Biochemist: The target is a bacterial PilZ domain-containing protein: MDSKPEGRAYFRAAVSIPARYAVDGRLGYAEGWINDLSGGGVKLVTGEDLPAGGVLALRFLLPESPEPIDAHGRVVLSYRDHPQGRYALGVTFTAIDGGQRERIVRYVQTLQLRHLQEGMR

The starting minibinder is: QLSPEDAEKLFKAAEALYEAKSQGKDPKEIRRARNKLIRVVREQIKTADPETRRFLEAWLRWIERNA

Predicted complex (target, then binder):
């Protein structure tokens, strides 16, 4: 699994990042949690159910800068974490600035390199 | 996870620092915004779960190095 075959394929990293999101057609922001991150999308954990096909704007922070990442995405998978009253949403980015995507890609690479170097994480 | 109130504080403090830098504010104002963000992060680390704490600690290290 050493190759990245296409520009659409992005490596993923397990993360723990607070996020804000705004659902298209609805006022205001809601809070969620990103626990999987790639240049192509996120897994967003939230307290509400959003159906597949739903469109949302995302905002979150990366540790390398106080500059927010802003993106638009579409829910491609949604399921209930019933015992915890939470929902897990697979969100693919539908609009994101190339520079902001590159920040994500570099951050994920940094995490992967640290894991290889430390061997204990 | 952070509470909604704690997440809002974190985002507001981070946005204030980012805006001060992007607007070319006086260095004293930028330092003040950075110190406020540091205080918010340190307070939230005290009660954060392990995954949230790792994120906040990494961010704190970045802020301190780039001070």
């Amino acid at each position: 699994m050493d190759s990245k075959p296409e520009g659409r394929a992005y490596f993923r990293a397990a993360v723990s990042i607070p996020a804000r999101y705004a659902v298209d057609g609805r006022l205001g922001y809601a809070e969620g949690w990103i626990n999987d991150l790639s240049g192509g999308g996120v897994k967003l954990v939230t307290g509400e159910d959003l159906p597949a096909g739903g469109v949302l704007a995302l905002r979150f922070l990366l540790p390398e800068s106080p500059e927010p990442i802003d993106a638009h995405g579409r829910v491609v998978l949604s399921y209930r974490d019933h015992p915890q009253g939470r929902y897990a949403l697979g969100v693919t980015f539908t609009a994101i600035d190339g520079g902001q995507r590159e920040r994500i890609v570099r951050y994920v690479q940094t995490l992967q390199l640290r894991h290889l170097q430390e061997g204990m994480r | 996870q952070l509470s909604p109130e704690d997440a809002e504080k974190l985002f507001k403090a981070a946005e204030a620092l980012y805006e001060a830098k992007s607007q070319g504010k006086d260095p004293k104002e930028i330092r003040r915004a950075r110190n406020k963000l540091i205080r918010v992060v340190r307070e939230q680390i005290k009660t954060a779960d392990p995954e949230t704490r790792r994120f906040l600690e990494a961010w704190l290290r970045w802020i301190e190095r780039n001070a």

Structural biologist: All structures and effects on binding here are computed, so they are presumably fair estimates, but none is a measurement.

Biochemist: Is the interaction likely to be reinforced by F11Y/Y18H?

Structural biologist: On the binder's first helix, F11 lies against the target's P18, A19, R20 and R59 through L61, and Y18 covers its P66–P68 loop. The interaction is likely undermined, and no reliable pose emerges. Both replacements are more polar, which may suit these surfaces poorly.

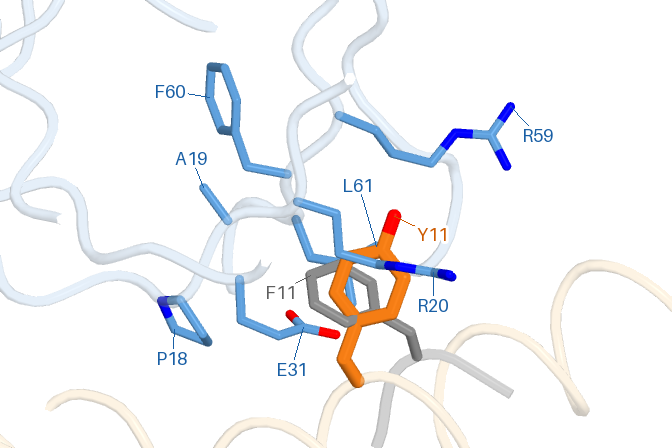
F11Y near target P18–R20 and R59–L61, with the old side chain gray, the new one orange and target residues blue. In every panel, a dashed line is a polar contact in that particular model; the text follows the consensus of the predictions, so the two can differ.

Biochemist: Back on the starting design, how is binding affected by E15S/A58F?

Structural biologist: Binder E15 forms a salt bridge with target R59, and A58, on helix 3, meets target P63. Negatively, the prediction says, leaving the placement uncertain. Serine gives up the charge pairing, and phenylalanine may be too bulky.

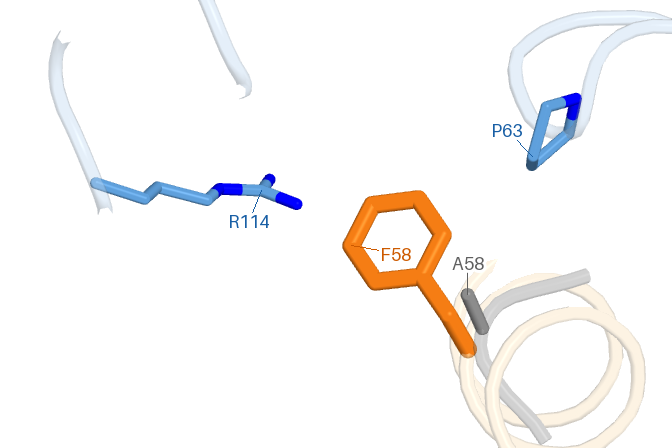
A58F laid onto the earlier pose, beside target P63 and R114.

Biochemist: Tell me plainly whether Y18I/E51N helps or harms.

Structural biologist: Y18 covers the target's P66–P68, while binder E51 only grazes target S16. It is predicted to harm, again without a trustworthy pose. Isoleucine may lack the flat face that prolines favor.

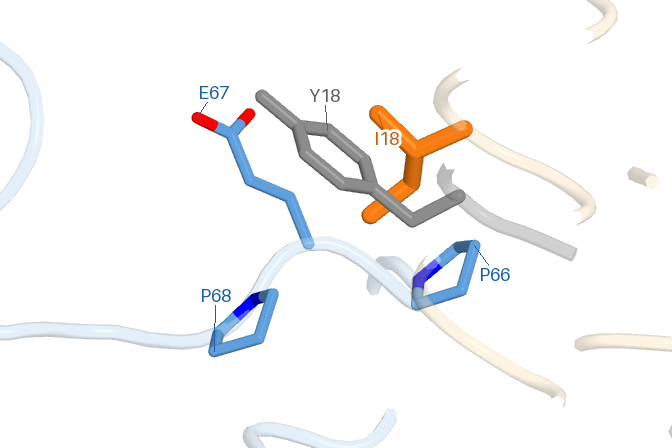
Y18I beside target P66, E67 and P68.

Biochemist: How would binding shift with Y18W/E51M?

Structural biologist: These replace the same loop-covering tyrosine and peripheral glutamate. It would probably strengthen, making this the current lead. W18 keeps the loop contacts and M51 reaches target A14 and V15, though binder L2 leaves target W33. A broader ring and an added hydrophobic contact could both contribute.

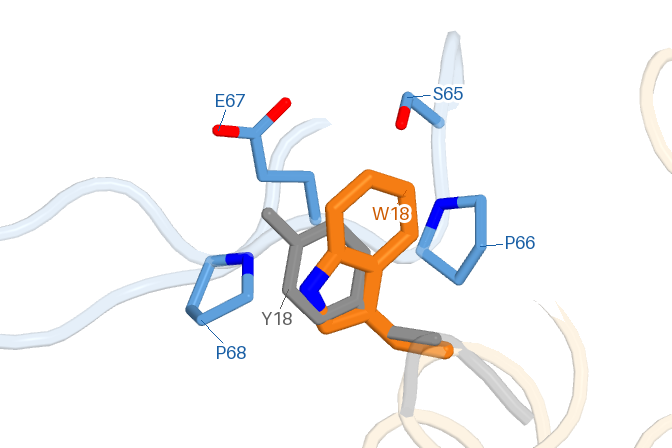
Y18W beside target S65 through P68.

Biochemist: Is the current lead likely to be reinforced by F55Y/W59F?

Structural biologist: On helix 3, F55 contacts target I17, P18 and L61–P63, and W59 contacts target L62, P63, S65 and P66. Yes, likely reinforced, so both carry forward. Y55 adds a hydrogen bond to the target's L61 backbone, F59 sits on L61, P63 and P66, and binder L2 regains W33. The hydroxyl plausibly anchors the ring, though its effect isn't isolated.

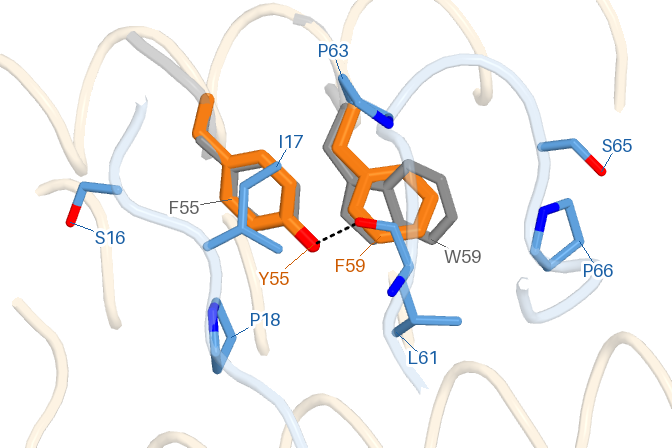
F55Y/W59F among target I17, P18, L61, P63 and P66.

Biochemist: What does Q1P/K21I do to binding?

Structural biologist: The binder's N-terminal Q1 rests on target W33, and K21, on helix 1, has no lasting contact. The predicted effect is large and positive, giving a new lead. P1 stays on W33, I21 brushes target P66, and binder R54 pairs with target E118, while L2 leaves W33. Proline stacks well on aromatic rings, but these modest changes don't fully explain the gain.

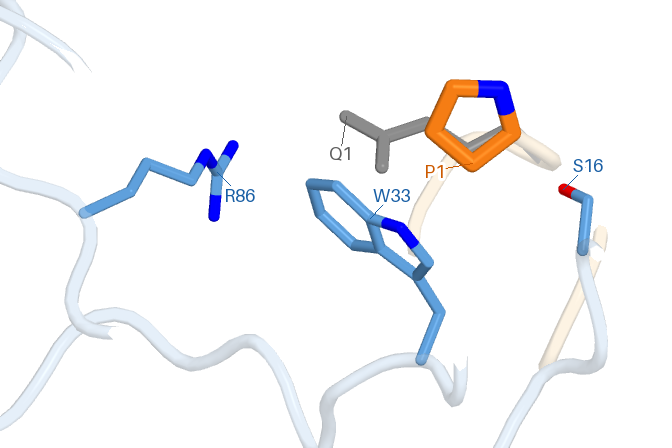
Q1P near target S16, W33 and R86.

Biochemist: Does L2Y/A7S help or harm?

Structural biologist: Binder L2 and A7 both lean on target P18. The model says it harms. Yet Y2 spreads over target S16–P18 and W33, hydrogen bonding to the S16 backbone, and S7 bonds to target E31. Perhaps those bonds don't repay the cost of stripping water from polar groups.

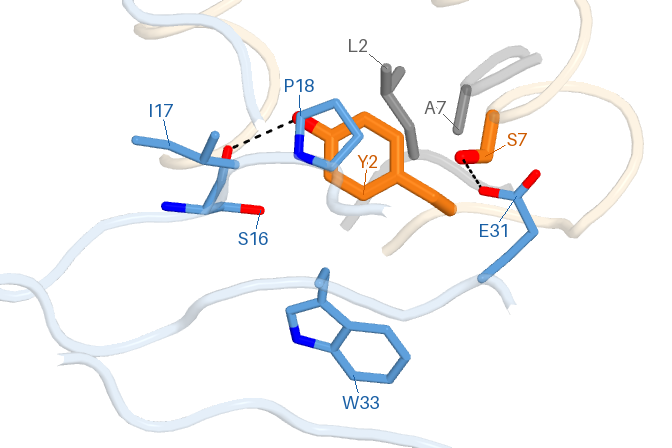
L2Y/A7S near target S16–P18, E31 and W33.

Biochemist: Which way would binding move with L2R/F11A?

Structural biologist: L2 touches target P18, and F11 spans the target's P18–R20 and R59–L61 strands. It would likely weaken greatly, and no dependable pose remains. Removing that central ring probably leaves a hollow, and arginine puts charge at a nonpolar contact.

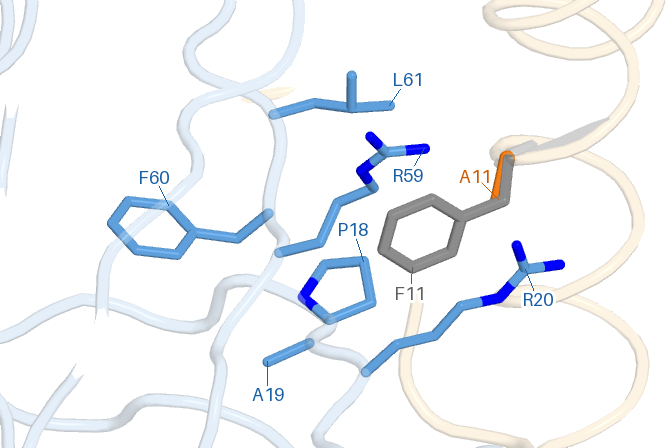
F11A laid onto the earlier pose, facing target P18–R20 and R59–L61.

Biochemist: Would F11Y/F59Y reinforce the interaction?

Structural biologist: F11 spans those strands, and binder F59 lies on target L61 and P63. No, it is likely undermined severely. The binder shifts: Y11 retains only target R20 and R59, Y59 only P63, and binder L2 and L17 lose their contacts. There may be no room or partner for one or both hydroxyls.

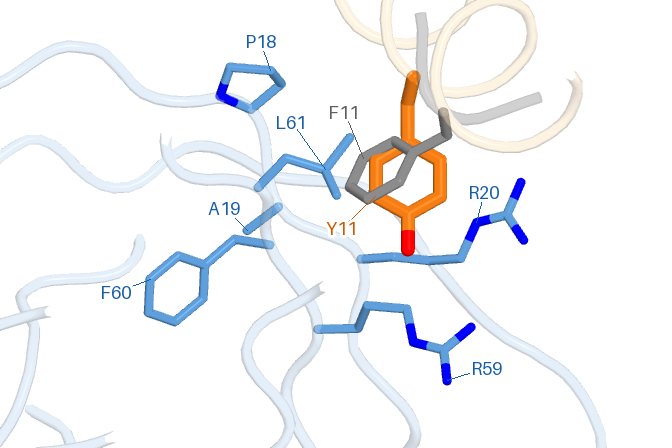
F11Y beside target P18–R20 and R59–L61.

Biochemist: In the next round, how is binding affected by L2I/P4S/I21Q/A58Q?

Structural biologist: L2 and A58 sit on target P18 and P63, while P4 and I21 skim target E31 and P66. Negatively, by prediction. Those contacts persist and Q58 hydrogen bonds to target Y107, but binder R54 loses its salt bridge to E118. That loss might outweigh the new bond, though four mutations blur the cause.

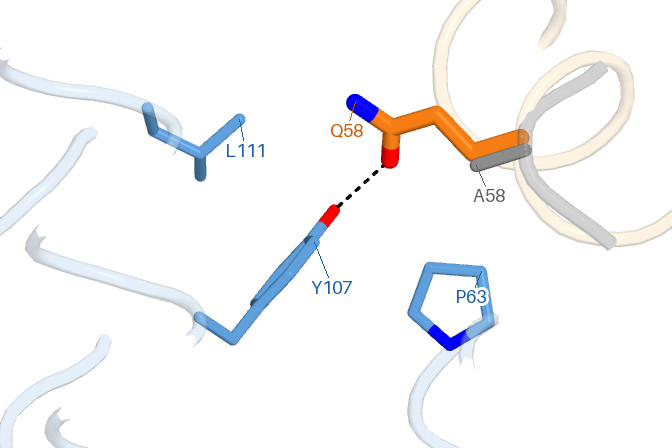
A58Q near target P63, Y107 and L111.

Biochemist: Is E15D/L17W/I38M/V41L a help or a harm?

Structural biologist: In the current lead, E15 pairs with target R20 and R59, and L17 touches target P66. I38 and V41, on helix 2, make no stable target contact. It is predicted to help, and becomes the current lead. D15 keeps both salt bridges, W17 stays on P66, and binder I21 and W62 settle onto target P66 and P63. Snugger loop packing may be responsible, although M38 and L41, still off the interface, could act through the fold.

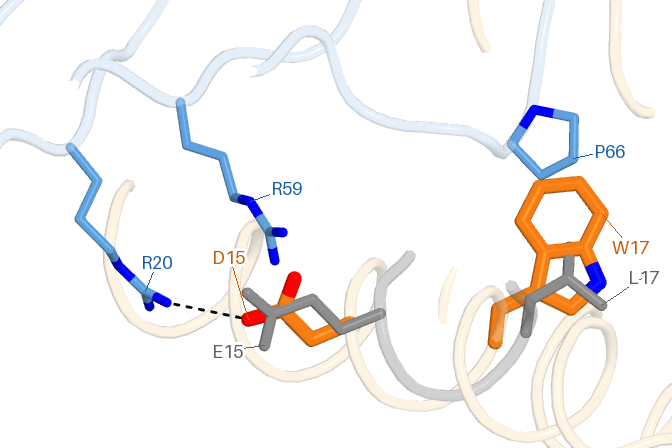
E15D/L17W beside target R20, R59 and P66.

Biochemist: How would binding shift if the binder took on L2Y/K12Q?

Structural biologist: L2 rests on target P18, and K12 just reaches target R20. It would likely weaken. Y2 again gains the S16 backbone bond and wider packing, while Q12 remains marginal. The contacts don't explain this, but two setbacks sharing L2Y cast suspicion on the tyrosine.

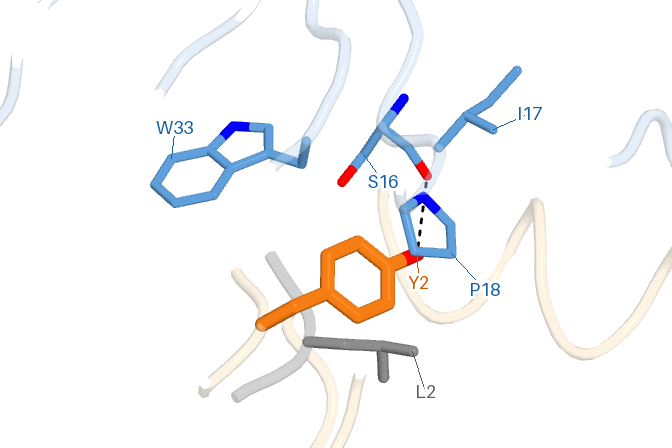
L2Y beside target S16–P18 and W33.

Biochemist: Is Y55E/F59V likely to reinforce binding?

Structural biologist: Both binder rings cover target L61 and P63, and Y55 also contacts I17 and P18 and bonds to the L61 backbone. No, binding is likely undermined badly, with no convincing pose. Presumably a carboxylate and a short side chain cannot cover this hydrophobic patch.

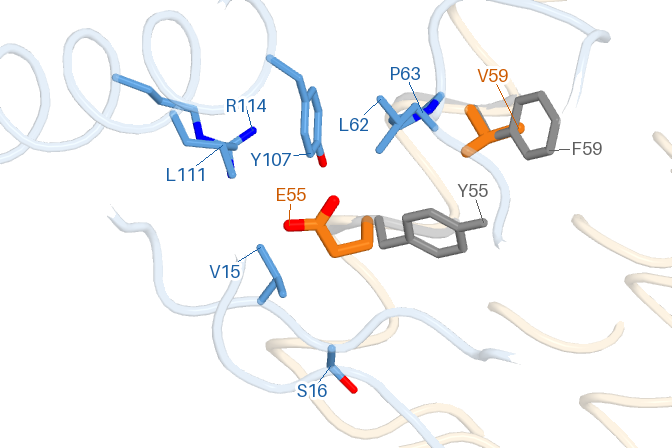
Y55E/F59V laid onto the earlier pose, near target V15, S16, L62 and P63.

Biochemist: What effect does L2I/A14K have?

Structural biologist: L2 meets target P18, and the binder's A14, on helix 1, faces target L61. A strongly negative one is predicted. Both contacts survive, and binder R54 even moves away from the like-charged target R114. My inference is that lysine is too long and charged for that spot against leucine.

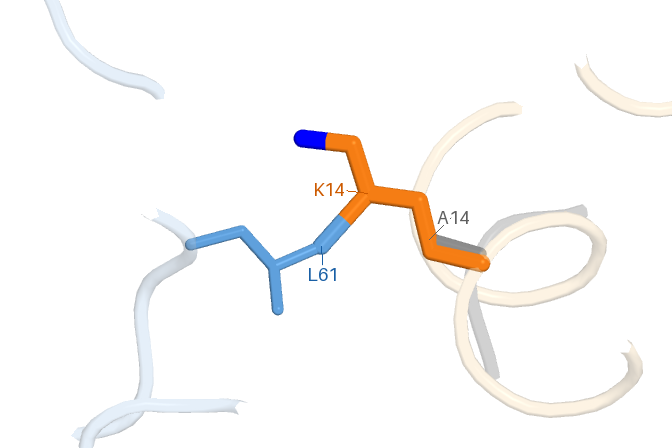
A14K beside target L61.

Biochemist: Plainly, does P1M/W18M help or harm?

Structural biologist: P1 sits on target W33, and W18 covers target P66–P68. It is expected to harm considerably. M1 adds target R86 and L2 gains a backbone hydrogen bond with W33, but M18 loses P68 and binder I21 leaves P66. Thinner coverage of the loop may be the cost.

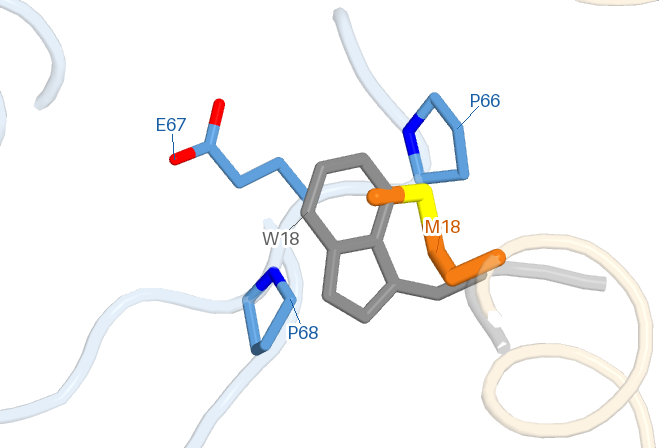
W18M beside target P66, E67 and P68.

Biochemist: Where would P4V/A7L/L10M/W17Y take binding?

Structural biologist: Along helix 1, P4, A7 and L10 lightly touch the target's E31, P18 or both, and W17 lies on target P66. It would probably weaken. V4 stays marginal, L7 engages target P18, E31 and W33, M10 engages P18, and Y17 and F59 contact P66. However, binder L2 loses P18 and F11 loses target R59 and F60, so the added bulk may pry F11 from its seat.

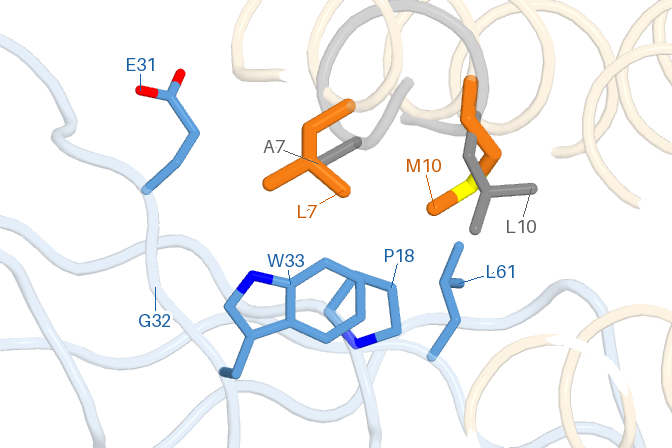
A7L/L10M near target P18, E31, W33 and L61.

Biochemist: Which design comes out best overall?

Structural biologist: The lead from the E15D/L17W/I38M/V41L round, which also carries Y18W/E51M, F55Y/W59F and Q1P/K21I. It is predicted to bind far better than the start, with a confidently modelled interface: PLSPEDAEKLFKAADAWWEAISQGKDPKEIRRARNKLMRVLREQIKTADPMTRRYLEAFLRWIERNA

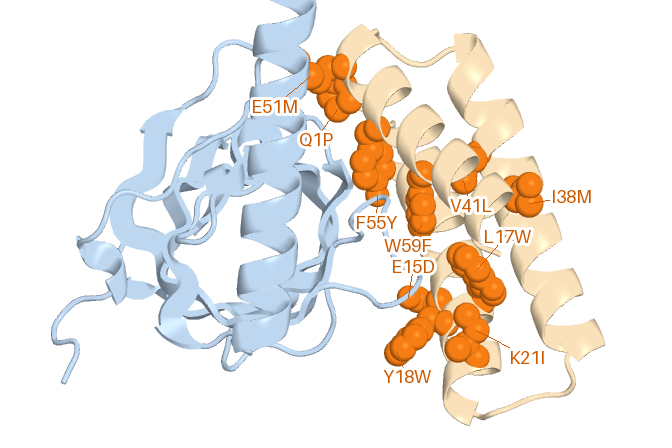
The final complex, with the target pale blue, the binder pale orange and side chains that differ from the start as orange spheres.

Biochemist: What does this target want from a binder?

Structural biologist: Mutations always came in groups, so individual preferences are inferred. The predictions favor an aromatic core on helices 1 and 3: phenylalanine at binder position 11 across the two strands, tyrosine at 55 bonding to the target's L61 backbone, and phenylalanine at 59 over L61 and P63. On the target's proline-rich loop they favor tryptophans at 17, 18 and 62, the last bonding to the E64 backbone, with isoleucine at 21 alongside.

Around that core, they favor an acid at binder position 15 for target R20 and R59, alanines at 14 and 58, methionine at 51, and proline and leucine at 1 and 2 against target W33 and P18. They disfavor shrinking the core rings to aliphatic side chains, adding a hydroxyl at 11, putting charge against target L61, and tyrosine at 2. Extra peripheral contacts or hydrogen bonds often accompany weaker predicted binding, so preserving the core's fit appears to matter more.